# Shaping a nanobody against an E. coli LprI family protein

Our target is a protein of the LprI lysozyme inhibitor family from Escherichia coli. The site we are looking at combines a stretch of helix with a proline-rich loop near the end of the chain.

Here is the target: MQYKAEKLSAIVDKERALYLKKAKDRMRELYKDPEYQRMHEISEKEVIKKIDISDNAFKKYRKNQCDAAYNYWDGHYKIFKYHECYIRITQNRTHEIWNDFLTYPDSTPPILPEPQFRPMPD

And here is the starting nanobody: EVQLVESGGGLVQPGGSLRLSCAASGYTSSIFAMGWYRQAPGKGREFVAAINSGGSTNYADSVKGRFTISRDNSKNTVYLQMNSLRAEDTAVYYCAAKFLNRLFRDYWGQGTQVTVSS

This is the structural model for those sequences.
């Protein structure tokens, strides 16, 4: 159980990192259009910086929230509940990144598939 | 510049099938997705189906289970297999291409007529 939960935590964090990278790449692609650059208040570099700041804030949030969840529980459940917290909020974050940066405003299929939520292993 | 040429339209009886093709030529390397829209007389253009470079698809609810979009290995041609055709599928079908570096810009073909009638 704990070994499988640790592996899933690594998988969902790797998925978050992939979607974040693609989000930044997507923003770089949009800024290749001079019309897009002219119509937007902040530069490509500033957008990328804001995305990186947001990801760093998420990782701090995740650490603190899941450390607190660990300490709420007793005994054998501590590690399991840490990973349940970690896996849940990391997958929610990946979906936020997808929704905000990796879709089109119309019916065009998105840049990456909508993230599918993986349940905790038994 | 991108050019899109549709083919495969025609007259078919209800319940019949047609296969539409759209061939893209010109500056195709920037195309991220291709798809189909349709317009019936007196109505607006409506989305039918799209497929992106990764193979992900999207369908209008009105055609799910009856229409299938696919593409060839070159990614320069897309197909729309239309089965179980109904009178309400009668429309001009337009191929569209969407660029990776655009949110709203599409290229359009000239359209091909599909008529479902007894």
């Amino acid at each position: 159980m704990q070994y499988k939960a640790e592996k899933l935590s690594a998988i969902v964090d790797k998925e978050r990192a992939l979607y974040l990278k693609k989000a930044k790449d997507r923003m770089r692609e949009l800024y290749k259009d001079p019309e897009y650059q002219r119509m937007h208040e902040i530069s490509e570099k500033e957008v990328i910086k804001k995305i990186d700041i947001s990801d760093n804030a998420f990782k701090k949030y995740r650490k603190n929230q899941c450390d607190a969840a660990y300490n709420y529980w007793d005994g054998h459940y501590k590690i399991f509940k840490y990973h349940e917290c970690y896996i849940r909020i990391t997958q929610n974050r990946t979906h936020e990144i997808w929704n905000d940066f990796l879709t089109y405003p119309d019916s065009t299929p998105p840049i990456l598939p909508e993230p599918q939520f993986r349940p905790m292993p038994d | 510049e991108v050019q899109l040429v549709e083919s495969g339209g025609g007259l078919v009886q209800p319940g019949g099938s047609l296969r539409l093709s759209c061939a893209a030529s010109g500056y195709t390397s920037s195309i991220f997705a291709m798809g189909w829209y349709r317009q019936a007389p007196g109505k607006g253009r409506e989305f039918v189906a799209a497929i992106n470079s990764g193979g992900s698809t999207n369908y209008a609810d009105s055609v799910k289970g009856r229409f299938t979009i696919s593409r060839d290995n070159s990614k320069n041609t897309v197909y729309l297999q239309m089965n179980s055709l109904r009178a309400e599928d009668t429309a001009v079908y337009y191929c569209a291409a969407k660029f990776l570096n655009r949110l709203f810009r599409d290229y359009w073909g000239q359209g091909t007529q599909v008529t479902v009638s007894s």

Every structure and binding effect here is computed, so please take none as an experimental finding. Numbering runs sequentially along each chain, without an antibody scheme. We compare each candidate with the template, our best design so far. At first that is the starting nanobody, which the model cannot place confidently on the target.

## N to M at position 52, L to I at position 103

This pair of replacements seems to hurt predicted binding. They sit in the binder's CDR2 and CDR3 loops, respectively. Neither design has a reliable pose, so contacts cannot tell us why, and we keep the starting sequence.

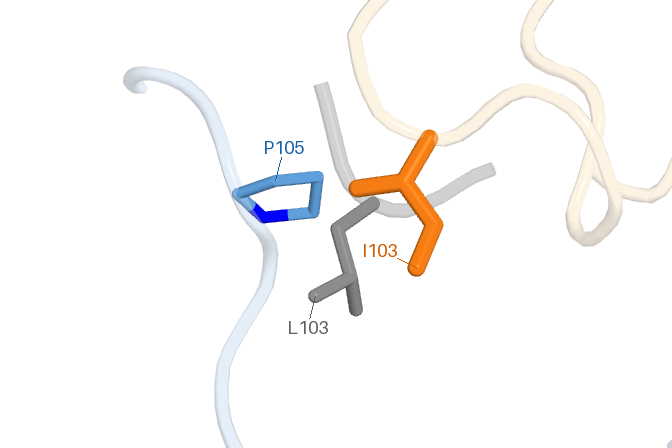
L to I at position 103 near target P105, with the old binder laid onto the new pose, the old side chain gray, the new one orange and target residues blue. Here and below, any dashes link polar atoms that lie close in one sampled model; the text counts only contacts that most of the models share.

## I to V at position 51, R to F at position 102

In the model, this candidate behaves as a poorer binder. It shortens a CDR2 side chain and trades a CDR3 charge for an aromatic ring. We still have no trustworthy pose to interpret, and the template stays.

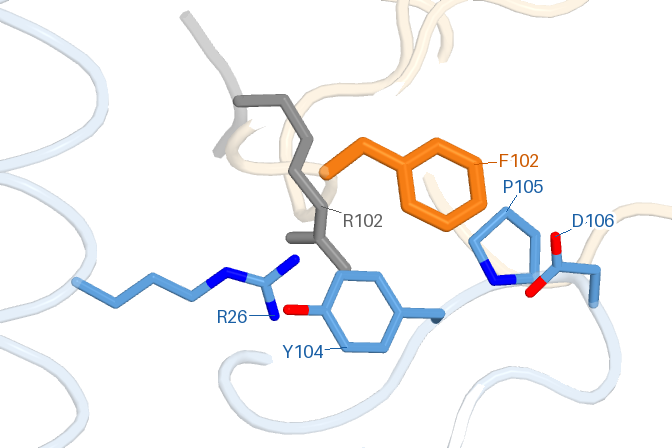
R to F at position 102, with the old binder laid onto the new pose, near target R26, Y104, P105 and D106.

## S to L at position 56

The modelled complex is likely tighter with this replacement. A confident pose appears, with the CDR2 leucine resting against target P109 and P110. Proline rings offer a nonpolar surface, which plausibly suits leucine better than a small, polar serine. This becomes our template.

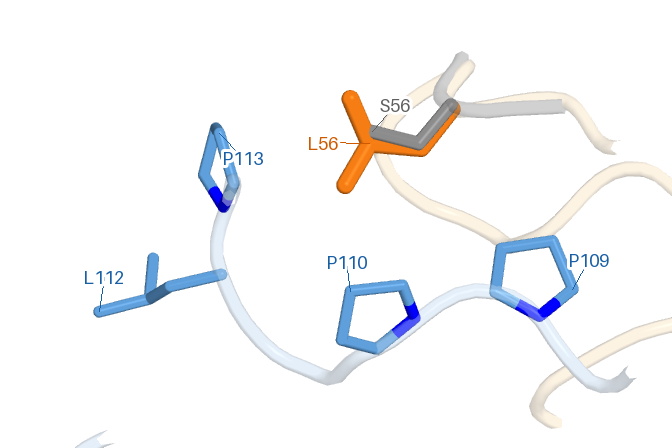
S to L at position 56, beside target P109, P110, L112 and P113.

## F to Y at position 32, R to M at position 102

Together, these appear to weaken predicted binding. In CDR1, binder F32 lies against target Y104, T108 and I111. Tyrosine keeps those contacts and adds hydrogen bonds to the backbone of target P109 and P110. Binder R102 grazes target L30, D33 and Y104, while methionine brushes only D33.

So extra hydrogen bonds guarantee nothing. Burying a hydroxyl or losing the positive charge could each carry a cost, but we cannot separate them. We keep neither replacement.

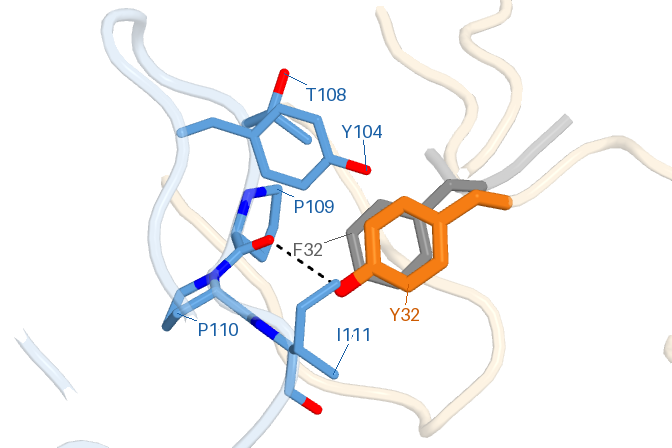
F to Y at position 32, among target Y104, T108, P109, P110 and I111.

## F to Y at position 104, R to S at position 105

This candidate behaves as an improved binder in the prediction. The ring at binder position 104 sits against target P105 before and after, and neither residue at binder position 105 makes a lasting target contact. The contacts leave the gain unexplained, and both CDR3 replacements enter the template together.

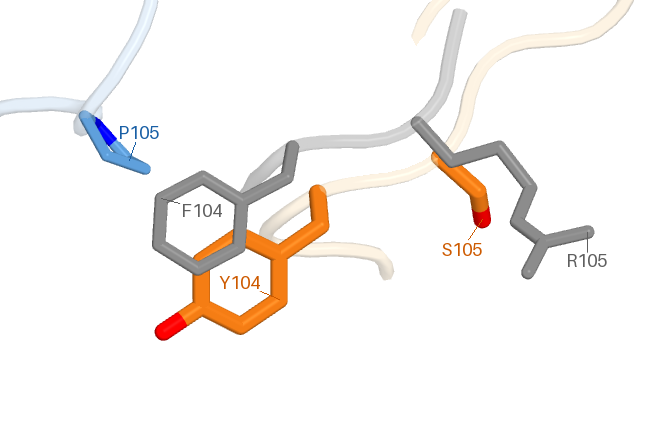
F to Y at position 104 and R to S at position 105, with target P105.

## N to G at position 101

The predicted complex is likely looser than the template's. Binder N101, in CDR3, rests on target D33, whereas glycine only skims target E29, L30 and D33. Removing the side chain probably sacrifices packing and may make the loop more flexible. Asparagine stays.

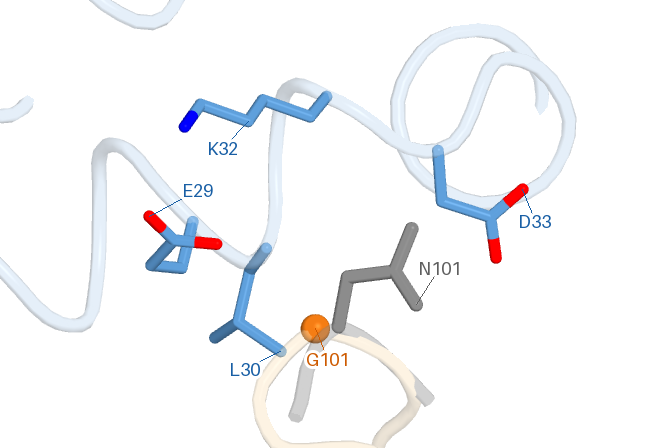
N to G at position 101, near target E29, L30, K32 and D33.

## F to L at position 32

This replacement seems to hurt predicted binding badly. Phenylalanine nestles against target Y104, T108 and I111, and with leucine the model no longer settles on a pose. Both side chains are hydrophobic, so this patch appears to need the size or flat face of a ring. We keep phenylalanine.

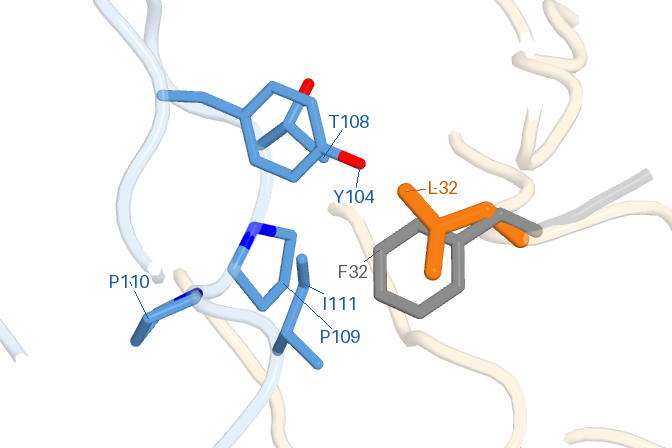
F to L at position 32, with target Y104, T108, P109, P110 and I111.

## L to G at position 56

Here the model gives us a severely compromised binder. In the current template, the leucine lies against target P110, L112 and P113, while glycine makes only glancing contact with target P109. Losing that nonpolar packing is the likely cause, and leucine stays.

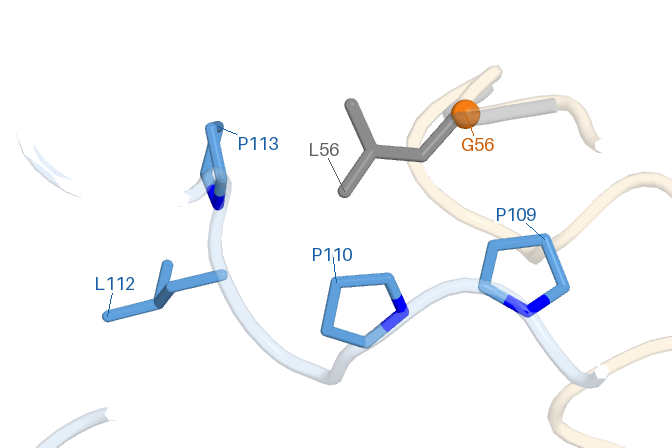
L to G at position 56, beside target P109, P110, L112 and P113.

## L to I at position 103

The computed complex is likely about as tight as the template's. Leucine touches target L30, Y104 and P105, and isoleucine retains L30 and P105. This position seems to tolerate a differently branched side chain of the same size. With no clear gain, we leave the template alone.

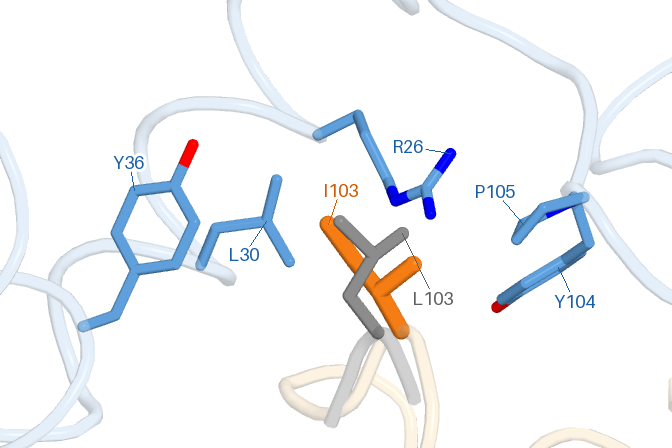
L to I at position 103, among target R26, L30, Y36, Y104 and P105.

## A to Y at position 33, T to L at position 57

This pair appears to do great harm to predicted binding. Binder A33, in CDR1, just reaches target T108, and binder T57, in CDR2, just reaches target P109. With both enlarged, the pose becomes uncertain. There may be too little room beside the target loop, though either replacement could be responsible. We discard both.

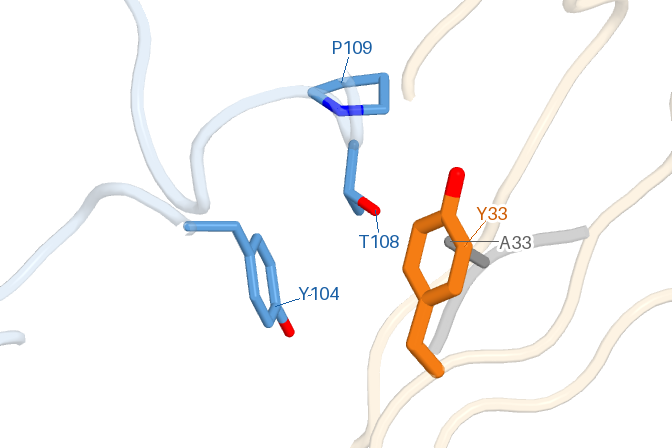
A to Y at position 33, near target Y104, T108 and P109.

## L to M at position 100, R to K at position 102

This candidate comes out as a better predicted binder. Methionine leans on target E29 as leucine does. In the current template, binder R102 forms a salt bridge with target D33, and lysine preserves it.

The partners are unchanged, so they do not explain the gain. These unbranched CDR3 side chains may simply fit more comfortably, but we cannot credit either alone. Both join the template.

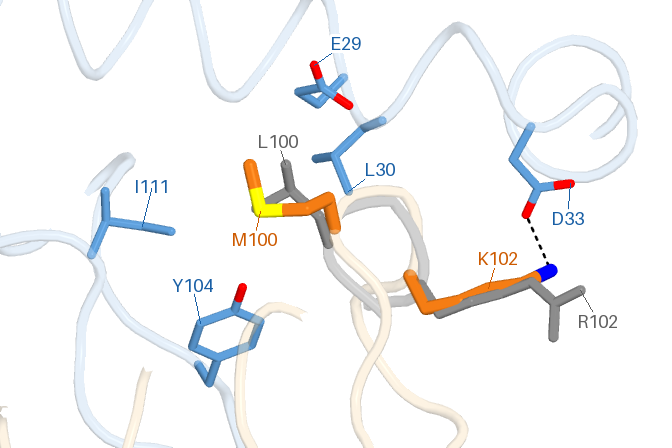
L to M at position 100 and R to K at position 102, with target E29, L30, D33, Y104 and I111.

## N to I at position 101, S to R at position 105

The modelled complex is likely much looser with this pair. Isoleucine sits against target D33 as asparagine does, and the restored arginine gains a salt bridge to target E35. Notice that the new bridge does not rescue the candidate. A nonpolar group beside aspartate may be costly, but the arginine could also contribute. The template stands.

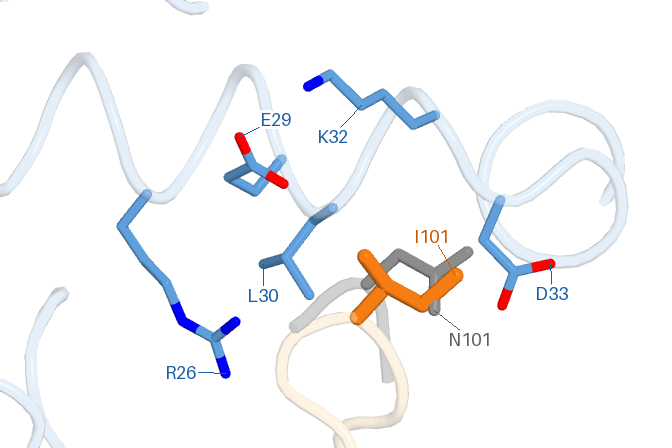
N to I at position 101, near target R26, E29, L30, K32 and D33.

## L to I at position 56, N to Y at position 101

These replacements seem to hurt binding in the model. Binder L56 now contacts target P110 and P113, and isoleucine adds target P109 and L112. Tyrosine, like asparagine, rests on target D33. Touching more residues need not mean fitting better, and the contacts do not reveal which replacement is at fault. Neither is kept.

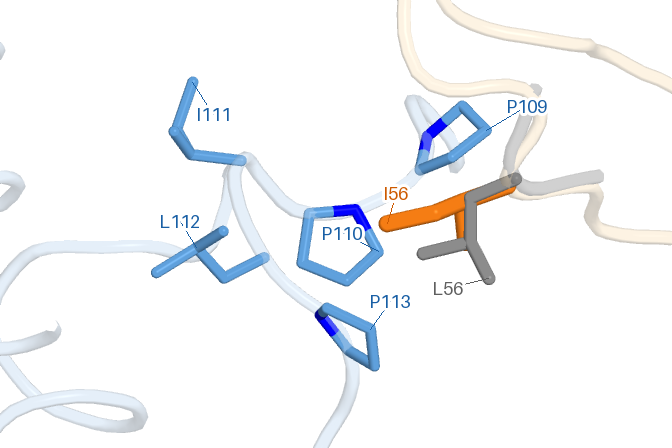
L to I at position 56, along target P109 through P113.

## L to V at position 56

This candidate behaves as a far weaker predicted binder. Leucine reaches target P110 and P113, but with valine we lose any dependable pose. Valine is shorter and branches closer to the backbone, which suggests that reach and shape matter here as well as hydrophobicity. We retain leucine.

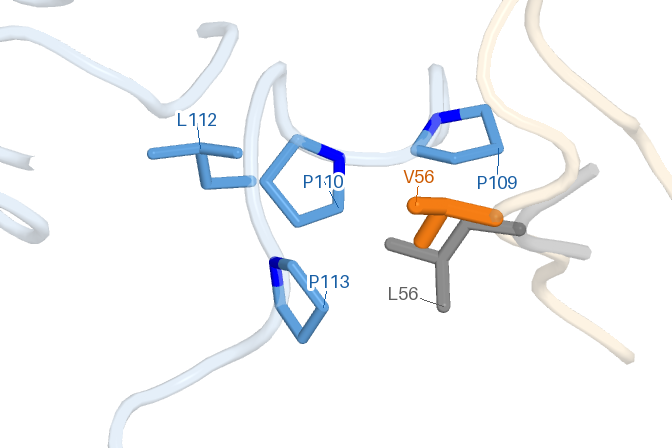
L to V at position 56, beside target P109, P110, L112 and P113.

## F to L at position 32, L to F at position 56

The complex is expected to be far looser than the template's. We start with binder F32 against target Y104, T108 and I111, and binder L56 against target P110 and P113. After the swap, the binder cannot be placed reliably. Leucine at position 32 is already damaging alone, so we learn little about phenylalanine at position 56. We drop both.

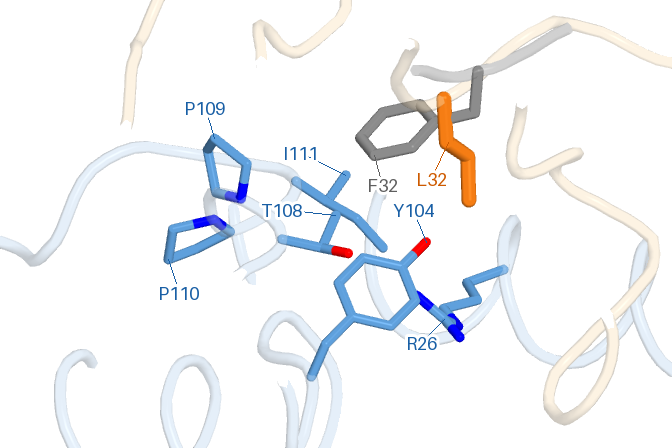
F to L at position 32, among target R26, Y104 and T108 through I111.

## K to R at position 102, L to P at position 103

This pair seems to weaken predicted binding sharply. Arginine keeps the salt bridge to target D33. Binder L103 lies against target Y104 and P105, while proline retains only Y104. Since earlier templates accommodate arginine, proline's constraint on the CDR3 backbone is the stronger suspect, although it is not tested alone. The template is unchanged.

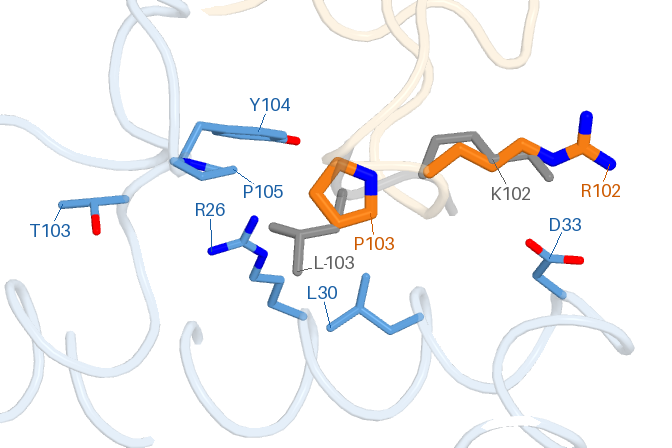
L to P at position 103 and K to R at position 102, with target R26, L30, D33, T103, Y104 and P105.

## What this target wants from a binder

Our best design overall is this one: EVQLVESGGGLVQPGGSLRLSCAASGYTSSIFAMGWYRQAPGKGREFVAAINSGGLTNYADSVKGRFTISRDNSKNTVYLQMNSLRAEDTAVYYCAAKFMNKLYSDYWGQGTQVTVSS

It carries S to L at position 56, L to M at position 100, R to K at position 102, F to Y at position 104 and R to S at position 105. Its predicted binding is far better than the starting nanobody's, with moderate confidence in the interface.

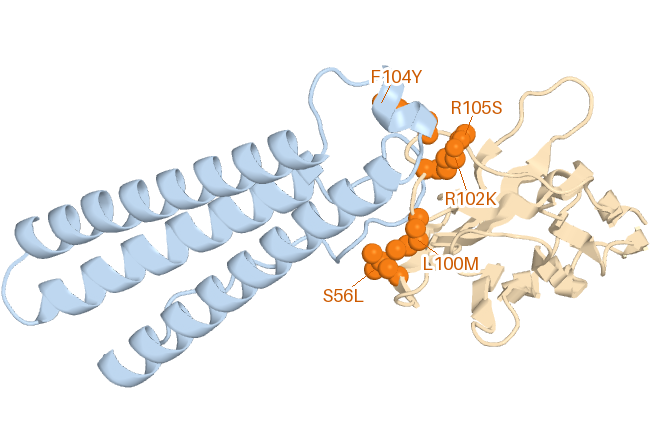
The whole final complex, with the target pale blue, the binder pale orange and side chains that differ from the start as orange spheres.

The predictions most clearly favor well-shaped nonpolar side chains against the target's proline-rich loop: phenylalanine at binder position 32 and leucine at 56. Around them, binder A50 and N52 meet target P109, and framework residue F47 meets target S107. Binder N52 and N58 hydrogen-bond to the target backbone at P110 and S107, respectively.

In CDR3, the favored design pairs positive charges with acidic residues: binder K98 with target D106, and binder K102 with target D33. Binder M100 rests on target E29, and the small, polar binder N101 on target D33. Binder L103 and Y104 cover target P105, with isoleucine tolerated at position 103. The binder's own D106 lies near target D106, a possible repulsion that remains untested.

The predictions argue against shrinking binder position 56, removing the ring at 32 or stripping the side chain from 101. On evidence from paired replacements only, they also discourage proline at 103 and added bulk at 33 and 57 together. Throughout, they favor side chains that fit, and extra contacts alone are no promise of a better design.